Biochemist: The target is the flagellar protein FlgN from a Pseudomonadota bacterium: MEELQKNENSSKVEELKQIVSSFVDFLEQENTALRAFDTVAVSAVYDQKIKLVSAYRSISAYFIKNHQVLEQLDSENKTLLRDLSLALDAGLKENEMLLKTRMEASKTVMDTIISVAKMNNNRNATSYGSHGTYSPQDNNKNALAINRTL

The starting binder is a nanobody: QVQLVESGGGSVQAGGSLRLSCAASGSPISTYTMAWFRQAPGKGREGVAVIGRSTYYADAVKGRFTISQDNAKNTLYLQMNSLKPEDTAMYYCAAWPRGGGDLGDIPLVPDLYWGQGTQVTVSS

Folding the sequences together gives this model.
């Protein structure tokens, strides 16, 4: 029982590191494409973005319930998570700014698309309501999924 | 950096209610994701409720506990109703900086800012 929980905690820490690292790498890729106005490249990675956001929310919910696992990590792993968290925050801040600028420019067209897409990922569907209250991102491609669920 | 001080703990009979407060200083709580955690004897600290752009409740407390904040008073609250003996724990206020973007309410950092805790004891 104790041994099974300890093994699950170690596995979850490795999963956390992989998810955050993948998200950082993804954001560099998407932000580069956004800065270059490469709409084909941005569209090509949208499904990957949805999977990463979902994985990030699931692993976050686990560690909110099991925060002691993070507090008890060795200093090497704590330093890694701090560095990854800073990199993720920087990538997310730039991503939001780039997407916001594009949303402002496309508002008329996007209002119609967003209205149709809101069936997708309104905060009620993948909210951690039974396990927590976090909602997944909305289904409108990059902008709706990010802006609506946080 | 933010400094957090909890109050409102105490002893109560099962079925009763308590309201916890967490007074913050040094920084506006509006720039943080705020949370309540609890730690029962012999157990790890677990998240109870989180408030940022969205709200999270642990399954064990959903429908009974309500997290809220008053940014003007720089204070976080936890209204606890229908208390059970299983809710007996030290309750901690916690904060971490809100990141950028829509996902900034879900940072995975090993270090949170913590209050000192307030004891809640629920007797049968």
């Amino acid at each position: 029982m104790e041994e099974l929980q300890k093994n699950e905690n170690s596995s979850k820490v490795e999963e956390l590191k992989q998810i955050v690292s993948s998200f950082v790498d993804f954001l560099e890729q998407e932000n580069t494409a956004l800065r270059a106005f490469d709409t084909v490249a941005v569209s090509a990675v949208y499904d990957q973005k949805i999977k990463l956001v979902s994985a990030y929310r699931s692993i976050s919910a686990y560690f909110i319930k099991n925060h002691q696992v993070l507090e008890q990590l060795d200093s090497e792993n704590k330093t890694l998570l701090r560095d990854l968290s800073l990199a993720l925050d920087a990538g997310l801040k730039e991503n939001e700014m780039l997407l916001k600028t594009r949303m402002e420019a496309s508002k008329t067209v996007m209002d119609t698309i967003i209205s149709v897409a809101k069936m997708n990922n309104n905060r009620n569907a993948t909210s951690y309501g039974s396990h927590g209250t976090y909602s997944p991102q909305d289904n409108n491609k990059n902008a709706l999924a990010i802006n609506r669920t946080l | 950096q933010v400094q957090l001080v909890e109050s409102g703990g105490g002893s109560v009979q099962a079925g009763g209610s308590l309201r916890l407060s967490c007074a913050a200083s040094g920084s506006p709580i509006s720039t943080y994701t705020m949370a309540w955690f609890r730690q029962a004897p012999g157990k790890g600290r677990e998240g109870v409720a989180v408030i940022g752009r969205s709200t999270y409740y642990a399954d064990a407390v959903k429908g009974r506990f309500t997290i809220s904040q008053d940014n003007a008073k720089n204070t976080l609250y936890l209204q606890m109703n229908s208390l059970k003996p299983e809710d007996t724990a030290m309750y901690y206020c916690a904060a971490w900086p809100r990141g950028g973007g829509d996902l900034g309410d879900i940072p995975l950092v090993p270090d949170l800012y913590w209050g000192q805790g307030t004891q809640v004891t629920v007797s049968s």

Numbering is sequential along each chain, with no antibody scheme. How does it sit?

Structural biologist: Every structure and outcome here is computed, with no experiment behind it. CDR3 lies across the target's helices. Its Leu103 rests against target Phe23, Leu92 and Leu150, its Ile106 and Leu108 against target Tyr56 and Ser60, and its Asp111 pairs with target Arg82. Binder Phe37 and Leu112 flank target His67, while the binder's own Tyr56 covers target Ile64. This design is our first incumbent, the best so far, on which each round builds.

Biochemist: Suppose I might order Tyr56Thr in CDR2 with Gly100Glu in CDR3. Better or worse than the incumbent?

Structural biologist: Worse; predicted binding drops. The binder's Tyr56 lay on target Ile64 and its Gly100 backbone hydrogen-bonded to target Asp89, but the variant has no reliable placement. Losing the ring or bringing an acid near Asp89 could each be responsible.

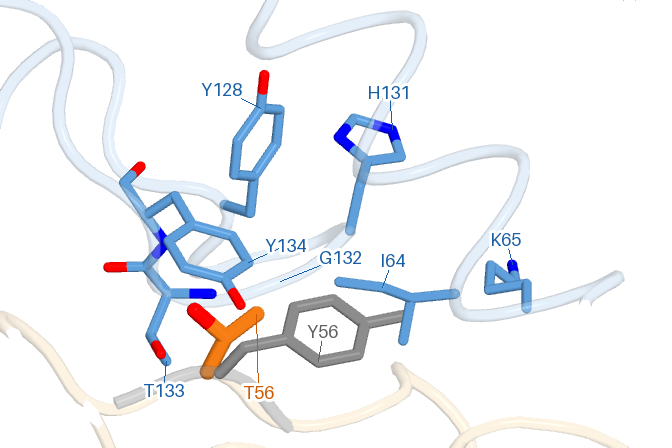
Tyr56Thr near target Ile64 and Lys65, the variant laid onto the earlier pose, with the old side chain gray, the new orange and target residues blue. Each close-up shows one of several predicted models, with close polar atoms joined by dashes; the discussion ignores those that don't recur across predictions.

Biochemist: Does Gly104Ile with Pro110Glu, both in CDR3, hold the target more tightly?

Structural biologist: Seemingly yes, and the predicted gain is large. The pose shifts. Binder Gly104 had no steady partner, whereas the Ile104 backbone hydrogen-bonds to target Tyr56 and Ser60. Binder Pro110 lay against target Leu70, Lys78 and Arg82; glutamate only grazes the last two. Isoleucine may steady the loop, though neither edit can claim sole credit. Both enter the incumbent, whose Asp105 now sits near target Asp89.

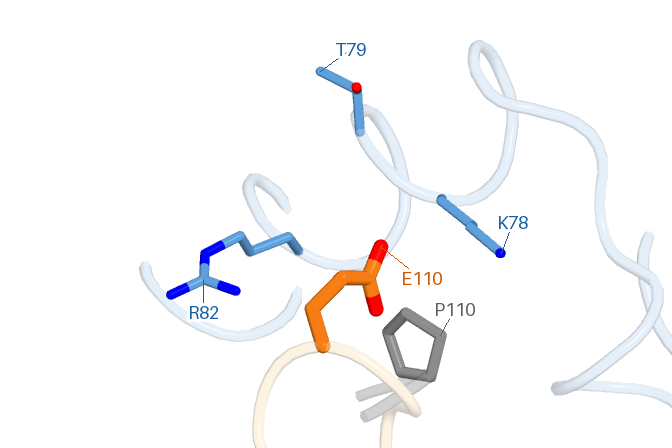
Pro110Glu near target Lys78 and Arg82, the old binder laid onto the new pose.

Biochemist: Do Ile106Leu and Pro107Arg in CDR3 leave binding unchanged?

Structural biologist: No, predicted binding goes down. The pose moves, and Leu106 keeps target Leu16 but loses target Tyr56 and Ser60. Binder Pro107 nestled against target Ile64 and His67; arginine instead bridges to target Asp89, close to the like-charged Lys93. That bridge apparently cannot repay the lost fit.

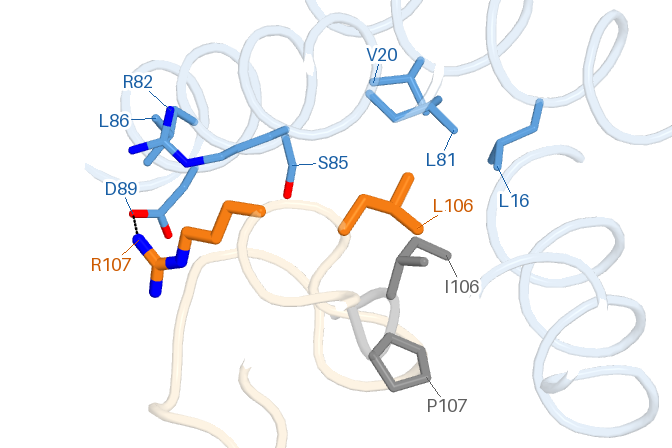
Ile106Leu and Pro107Arg near target Leu16, Ser85 and Asp89, the old binder laid onto the new pose.

Biochemist: How do Ile104Ala and Ile106Leu affect the thermodynamic favourability of binding?

Structural biologist: It is predicted to fall sharply. Ala104 loses the backbone hydrogen bonds to target Tyr56 and Ser60, Leu106 trades target Tyr56 for Phe63, and binder Pro107 loses its hydrogen bond to target His67. The beta-branched isoleucines may help shape the loop, but their effects aren't separated.

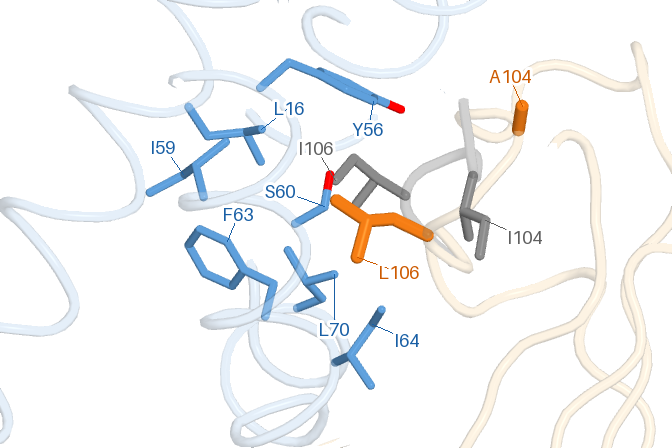
Ile104Ala and Ile106Leu near target Leu16, Tyr56, Ser60 and Phe63.

Biochemist: Gain, loss or no change from Tyr56Arg in CDR2?

Structural biologist: A large predicted loss. The binder's ring covered target Ala61 and Ile64, and with arginine no dependable pose emerges. That nonpolar patch probably favors a broad, uncharged side chain, which also fits the threonine result.

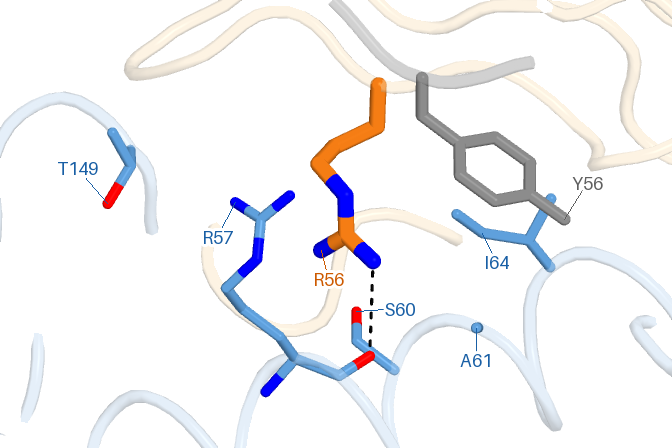
Tyr56Arg near target Arg57, Ala61 and Ile64.

Biochemist: If Leu103Tyr in CDR3 were the only difference, would binding remain the same?

Structural biologist: Yes, it is expected to stay about the same. Both side chains lie against target Phe23, Tyr56, Arg57 and Leu92. The site seems to accept a ring without rewarding it, and the incumbent keeps leucine.

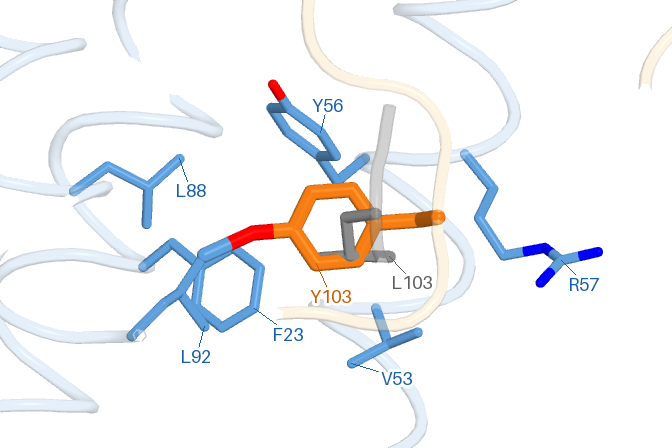
Leu103Tyr near target Phe23, Tyr56, Arg57 and Leu92.

Biochemist: Would Leu112Phe, late in CDR3, be a better or worse one to order?

Structural biologist: Far worse, by prediction. Phenylalanine meets target His67 as leucine did, and binder Trp114 joins it. However, binder Pro107 loses both its packing and its hydrogen bond there, and binder Val109 leaves target Leu70. The ring may crowd out its neighbours.

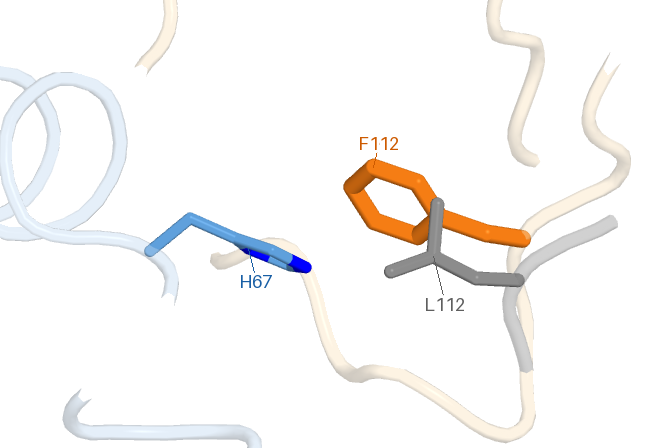
Leu112Phe beside target His67.

Biochemist: Does Gly100Leu with Asp105Gly, both in CDR3, tighten the hold?

Structural biologist: Seemingly not; the modelled grip stays similar. Leu100 settles against target Leu92 and Lys93, where glycine made little contact, and Gly105 removes the acid near target Asp89. Yet binder Ile104 loses its backbone hydrogen bonds, so gains and losses may cancel. Neither edit is kept.

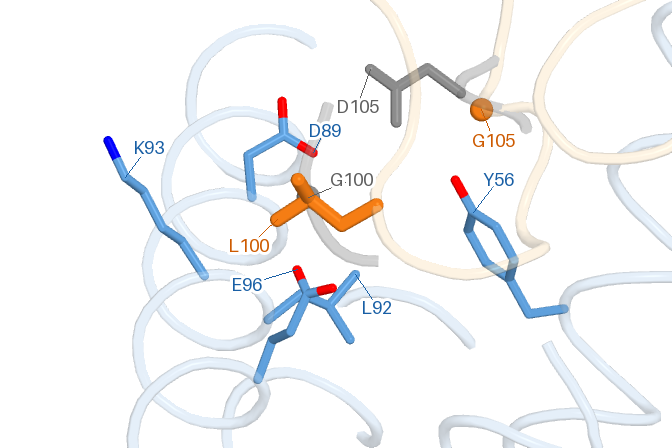
Gly100Leu and Asp105Gly near target Asp89, Leu92 and Lys93.

Biochemist: Is binding unchanged by Arg53Gln in CDR2 with Val109Ile in CDR3?

Structural biologist: No, it is predicted to go down. Binder Arg53 formed a salt bridge with target Glu96, and neutral glutamine finds no lasting partner. Ile109 keeps target Leu70 and Glu71 and adds Lys78. The missing bridge is the likelier cause, though it isn't tested alone.

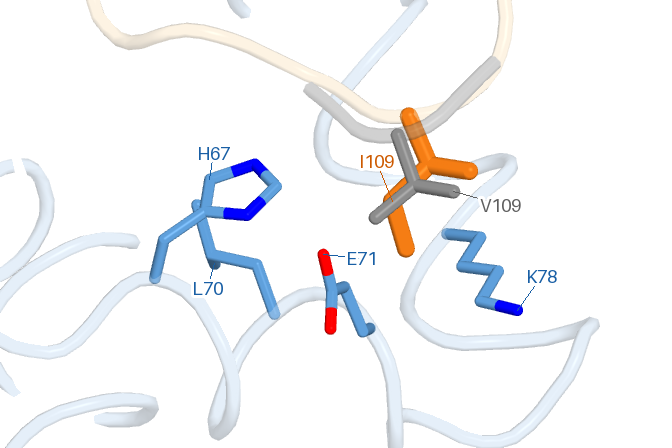
Val109Ile near target Leu70, Glu71 and Lys78.

Biochemist: What does Asp105Lys in CDR3 do to the favourability of binding?

Structural biologist: It rises greatly in the prediction. Aspartate put a negative charge beside target Asp89; lysine lies against that residue and forms a salt bridge. Turning repulsion into attraction is the likely reason, even though binder Asp111 loses its bridge to target Arg82. Lys105 joins the incumbent.

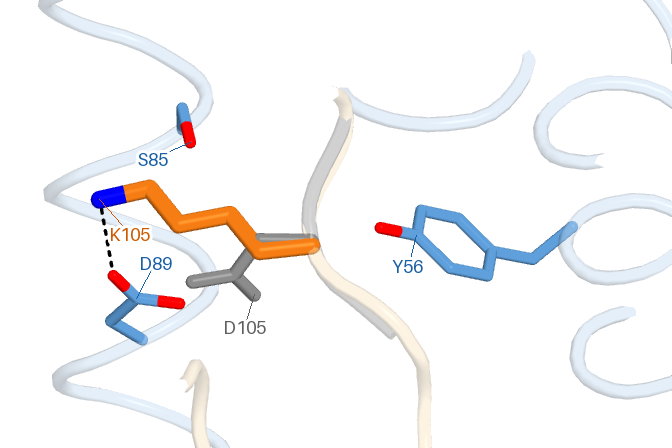
Asp105Lys near target Tyr56, Ser85 and Asp89.

Biochemist: And Ile106Lys, next along the loop: gain, loss or no change?

Structural biologist: A heavy predicted loss. Binder Ile106 sat among target Leu16, Tyr56, Ser60 and Leu70, and the lysine variant cannot be placed with confidence. Burying a charge in that largely hydrophobic pocket is probably too costly.

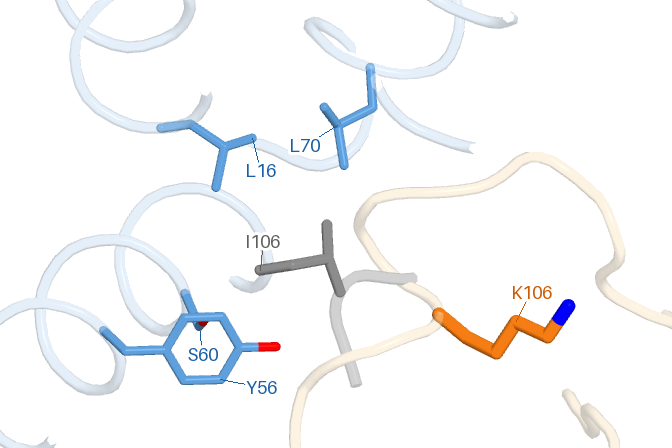
Ile106Lys near target Leu16, Tyr56, Ser60 and Leu70.

Biochemist: With Leu112Pro in CDR3 as the only difference, would binding stay the same?

Structural biologist: No, it is expected to decrease. Proline only brushes target His67, which leucine lay against. Binder Ile106 loses target Leu16, and binder Pro107 loses target Ile64 and Leu70. New salt bridges from binder Glu110 and Asp111 to target Arg82 apparently fail to compensate.

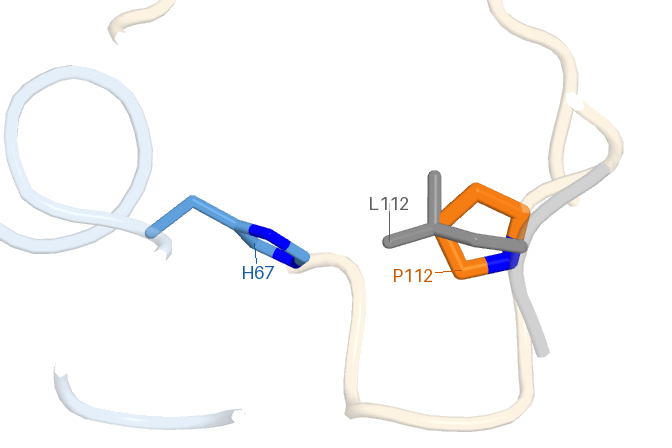
Leu112Pro beside target His67.

Biochemist: If I order Leu112Tyr at that position, is it better or worse than the incumbent?

Structural biologist: Much worse in predicted binding. Tyrosine keeps leucine's contact with target His67 and adds a hydrogen bond, but binder Pro107 loses its own bond there and its contact with target Ile64. All three replacements disturb Pro107, suggesting that leucine lets this stretch seat properly.

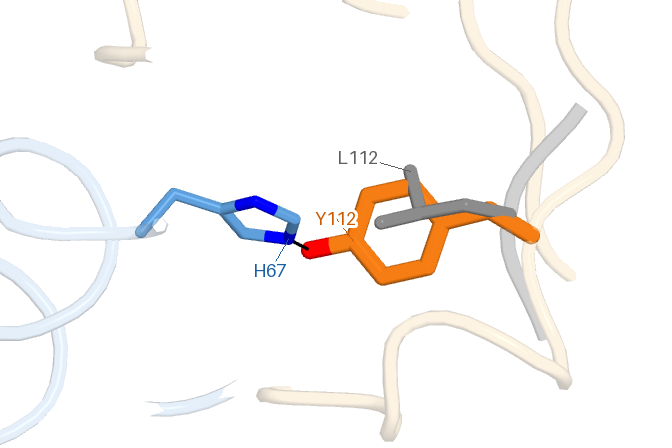
Leu112Tyr beside target His67.

Biochemist: Does Ile104Ala with Lys105Asp in CDR3 grip more tightly?

Structural biologist: Seemingly not; the modelled grip loosens greatly. The pose shifts, Asp105 gives up the bridge to target Asp89, and Ala104 keeps the backbone bond to target Tyr56 but not Ser60. Reversing the charge probably explains much of this, and alanine may contribute.

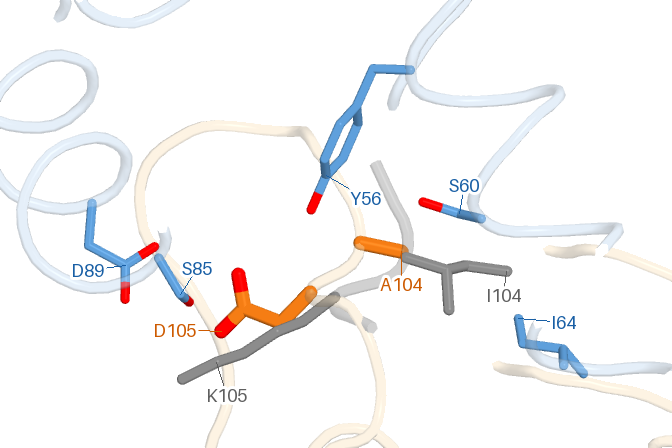
Ile104Ala and Lys105Asp near target Tyr56, Ser60 and Asp89.

Biochemist: Does Gly101Arg in CDR3 leave binding unchanged?

Structural biologist: Yes, essentially unchanged in the prediction. Glycine scarcely reached target Glu96, and arginine ends up near the like-charged target Lys49 without forming a bridge. This position seems peripheral, and glycine stays.

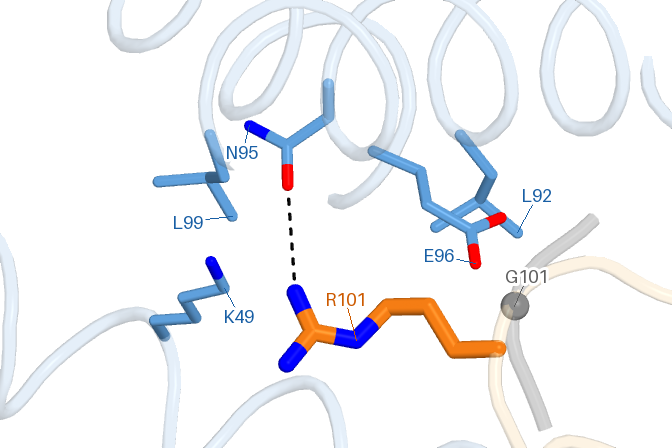
Gly101Arg near target Lys49 and Glu96.

Biochemist: How is favourability affected by Asp102Gln with Glu110Asp, both in CDR3?

Structural biologist: It is predicted to be about unaffected, so the incumbent stands. Gln102 loses aspartate's salt bridge to target Arg57 and just skims target Leu150. Asp110 gives up glutamate's faint contact with target Lys78 and Arg82. Neither interaction appears essential.

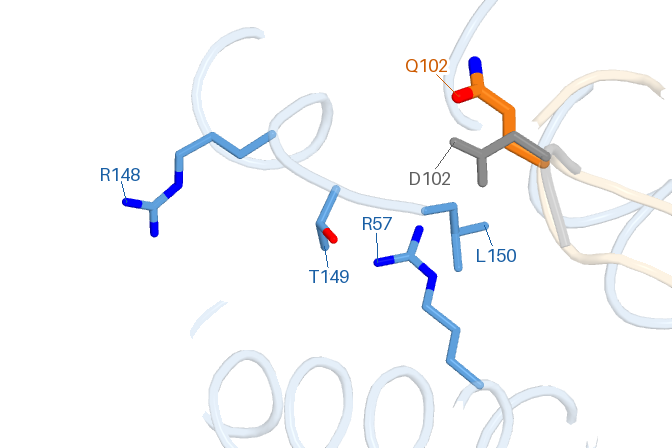
Asp102Gln near target Arg57 and Leu150.

Biochemist: Gain, loss or no change from Ile104Gly with Glu110Leu in CDR3?

Structural biologist: A large predicted loss. Leu110 rests on target Leu70 and Lys78, making more contact than glutamate did, but Gly104 loses the backbone bonds to target Tyr56 and Ser60. Binder Arg53 also parts from target Glu96. Glycine may slacken the loop, though either edit could be responsible.

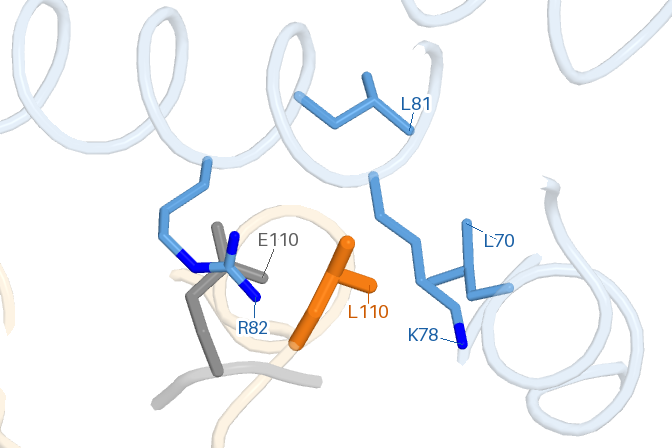
Glu110Leu near target Leu70 and Lys78, the old binder laid onto the new pose.

Biochemist: Which design comes out best overall?

Structural biologist: The incumbent carrying Gly104Ile, Asp105Lys and Pro110Glu, which has a confidently modelled interface and is predicted to bind far better than the start: QVQLVESGGGSVQAGGSLRLSCAASGSPISTYTMAWFRQAPGKGREGVAVIGRSTYYADAVKGRFTISQDNAKNTLYLQMNSLKPEDTAMYYCAAWPRGGGDLIKIPLVEDLYWGQGTQVTVSS

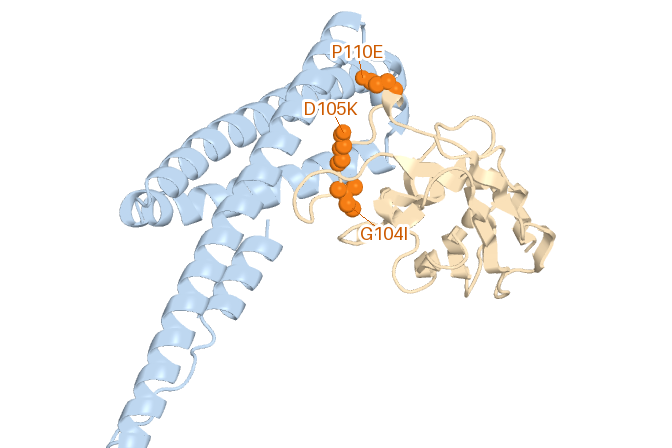
The whole final complex, with the target pale blue, the binder pale orange and side chains that differ from the start as orange spheres.

Biochemist: So what does this target want from a binder?

Structural biologist: The predictions favor a hydrophobic CDR3 with well-placed charges beside it. On the binder, they favor leucine or tyrosine at 103 against target Phe23 and Leu92, Ile106 against target Leu16 and Tyr56, and Pro107 and Leu112 around target His67. In CDR2, they favor Tyr56 over target Ala61 and Ile64. Lys105 opposite target Asp89 is the clearest single gain, and Arg53 opposite target Glu96 probably helps. Ile104 looks worth keeping, though it is never changed alone, while binder positions 101 and 102 seem tolerant.

The predictions argue against an acid at binder position 105, a positive charge at 56 or 106, a small residue at 104, and an aromatic or proline at 112. An extra hydrogen bond or salt bridge seems a poor trade when it unseats the loop's hydrophobic packing.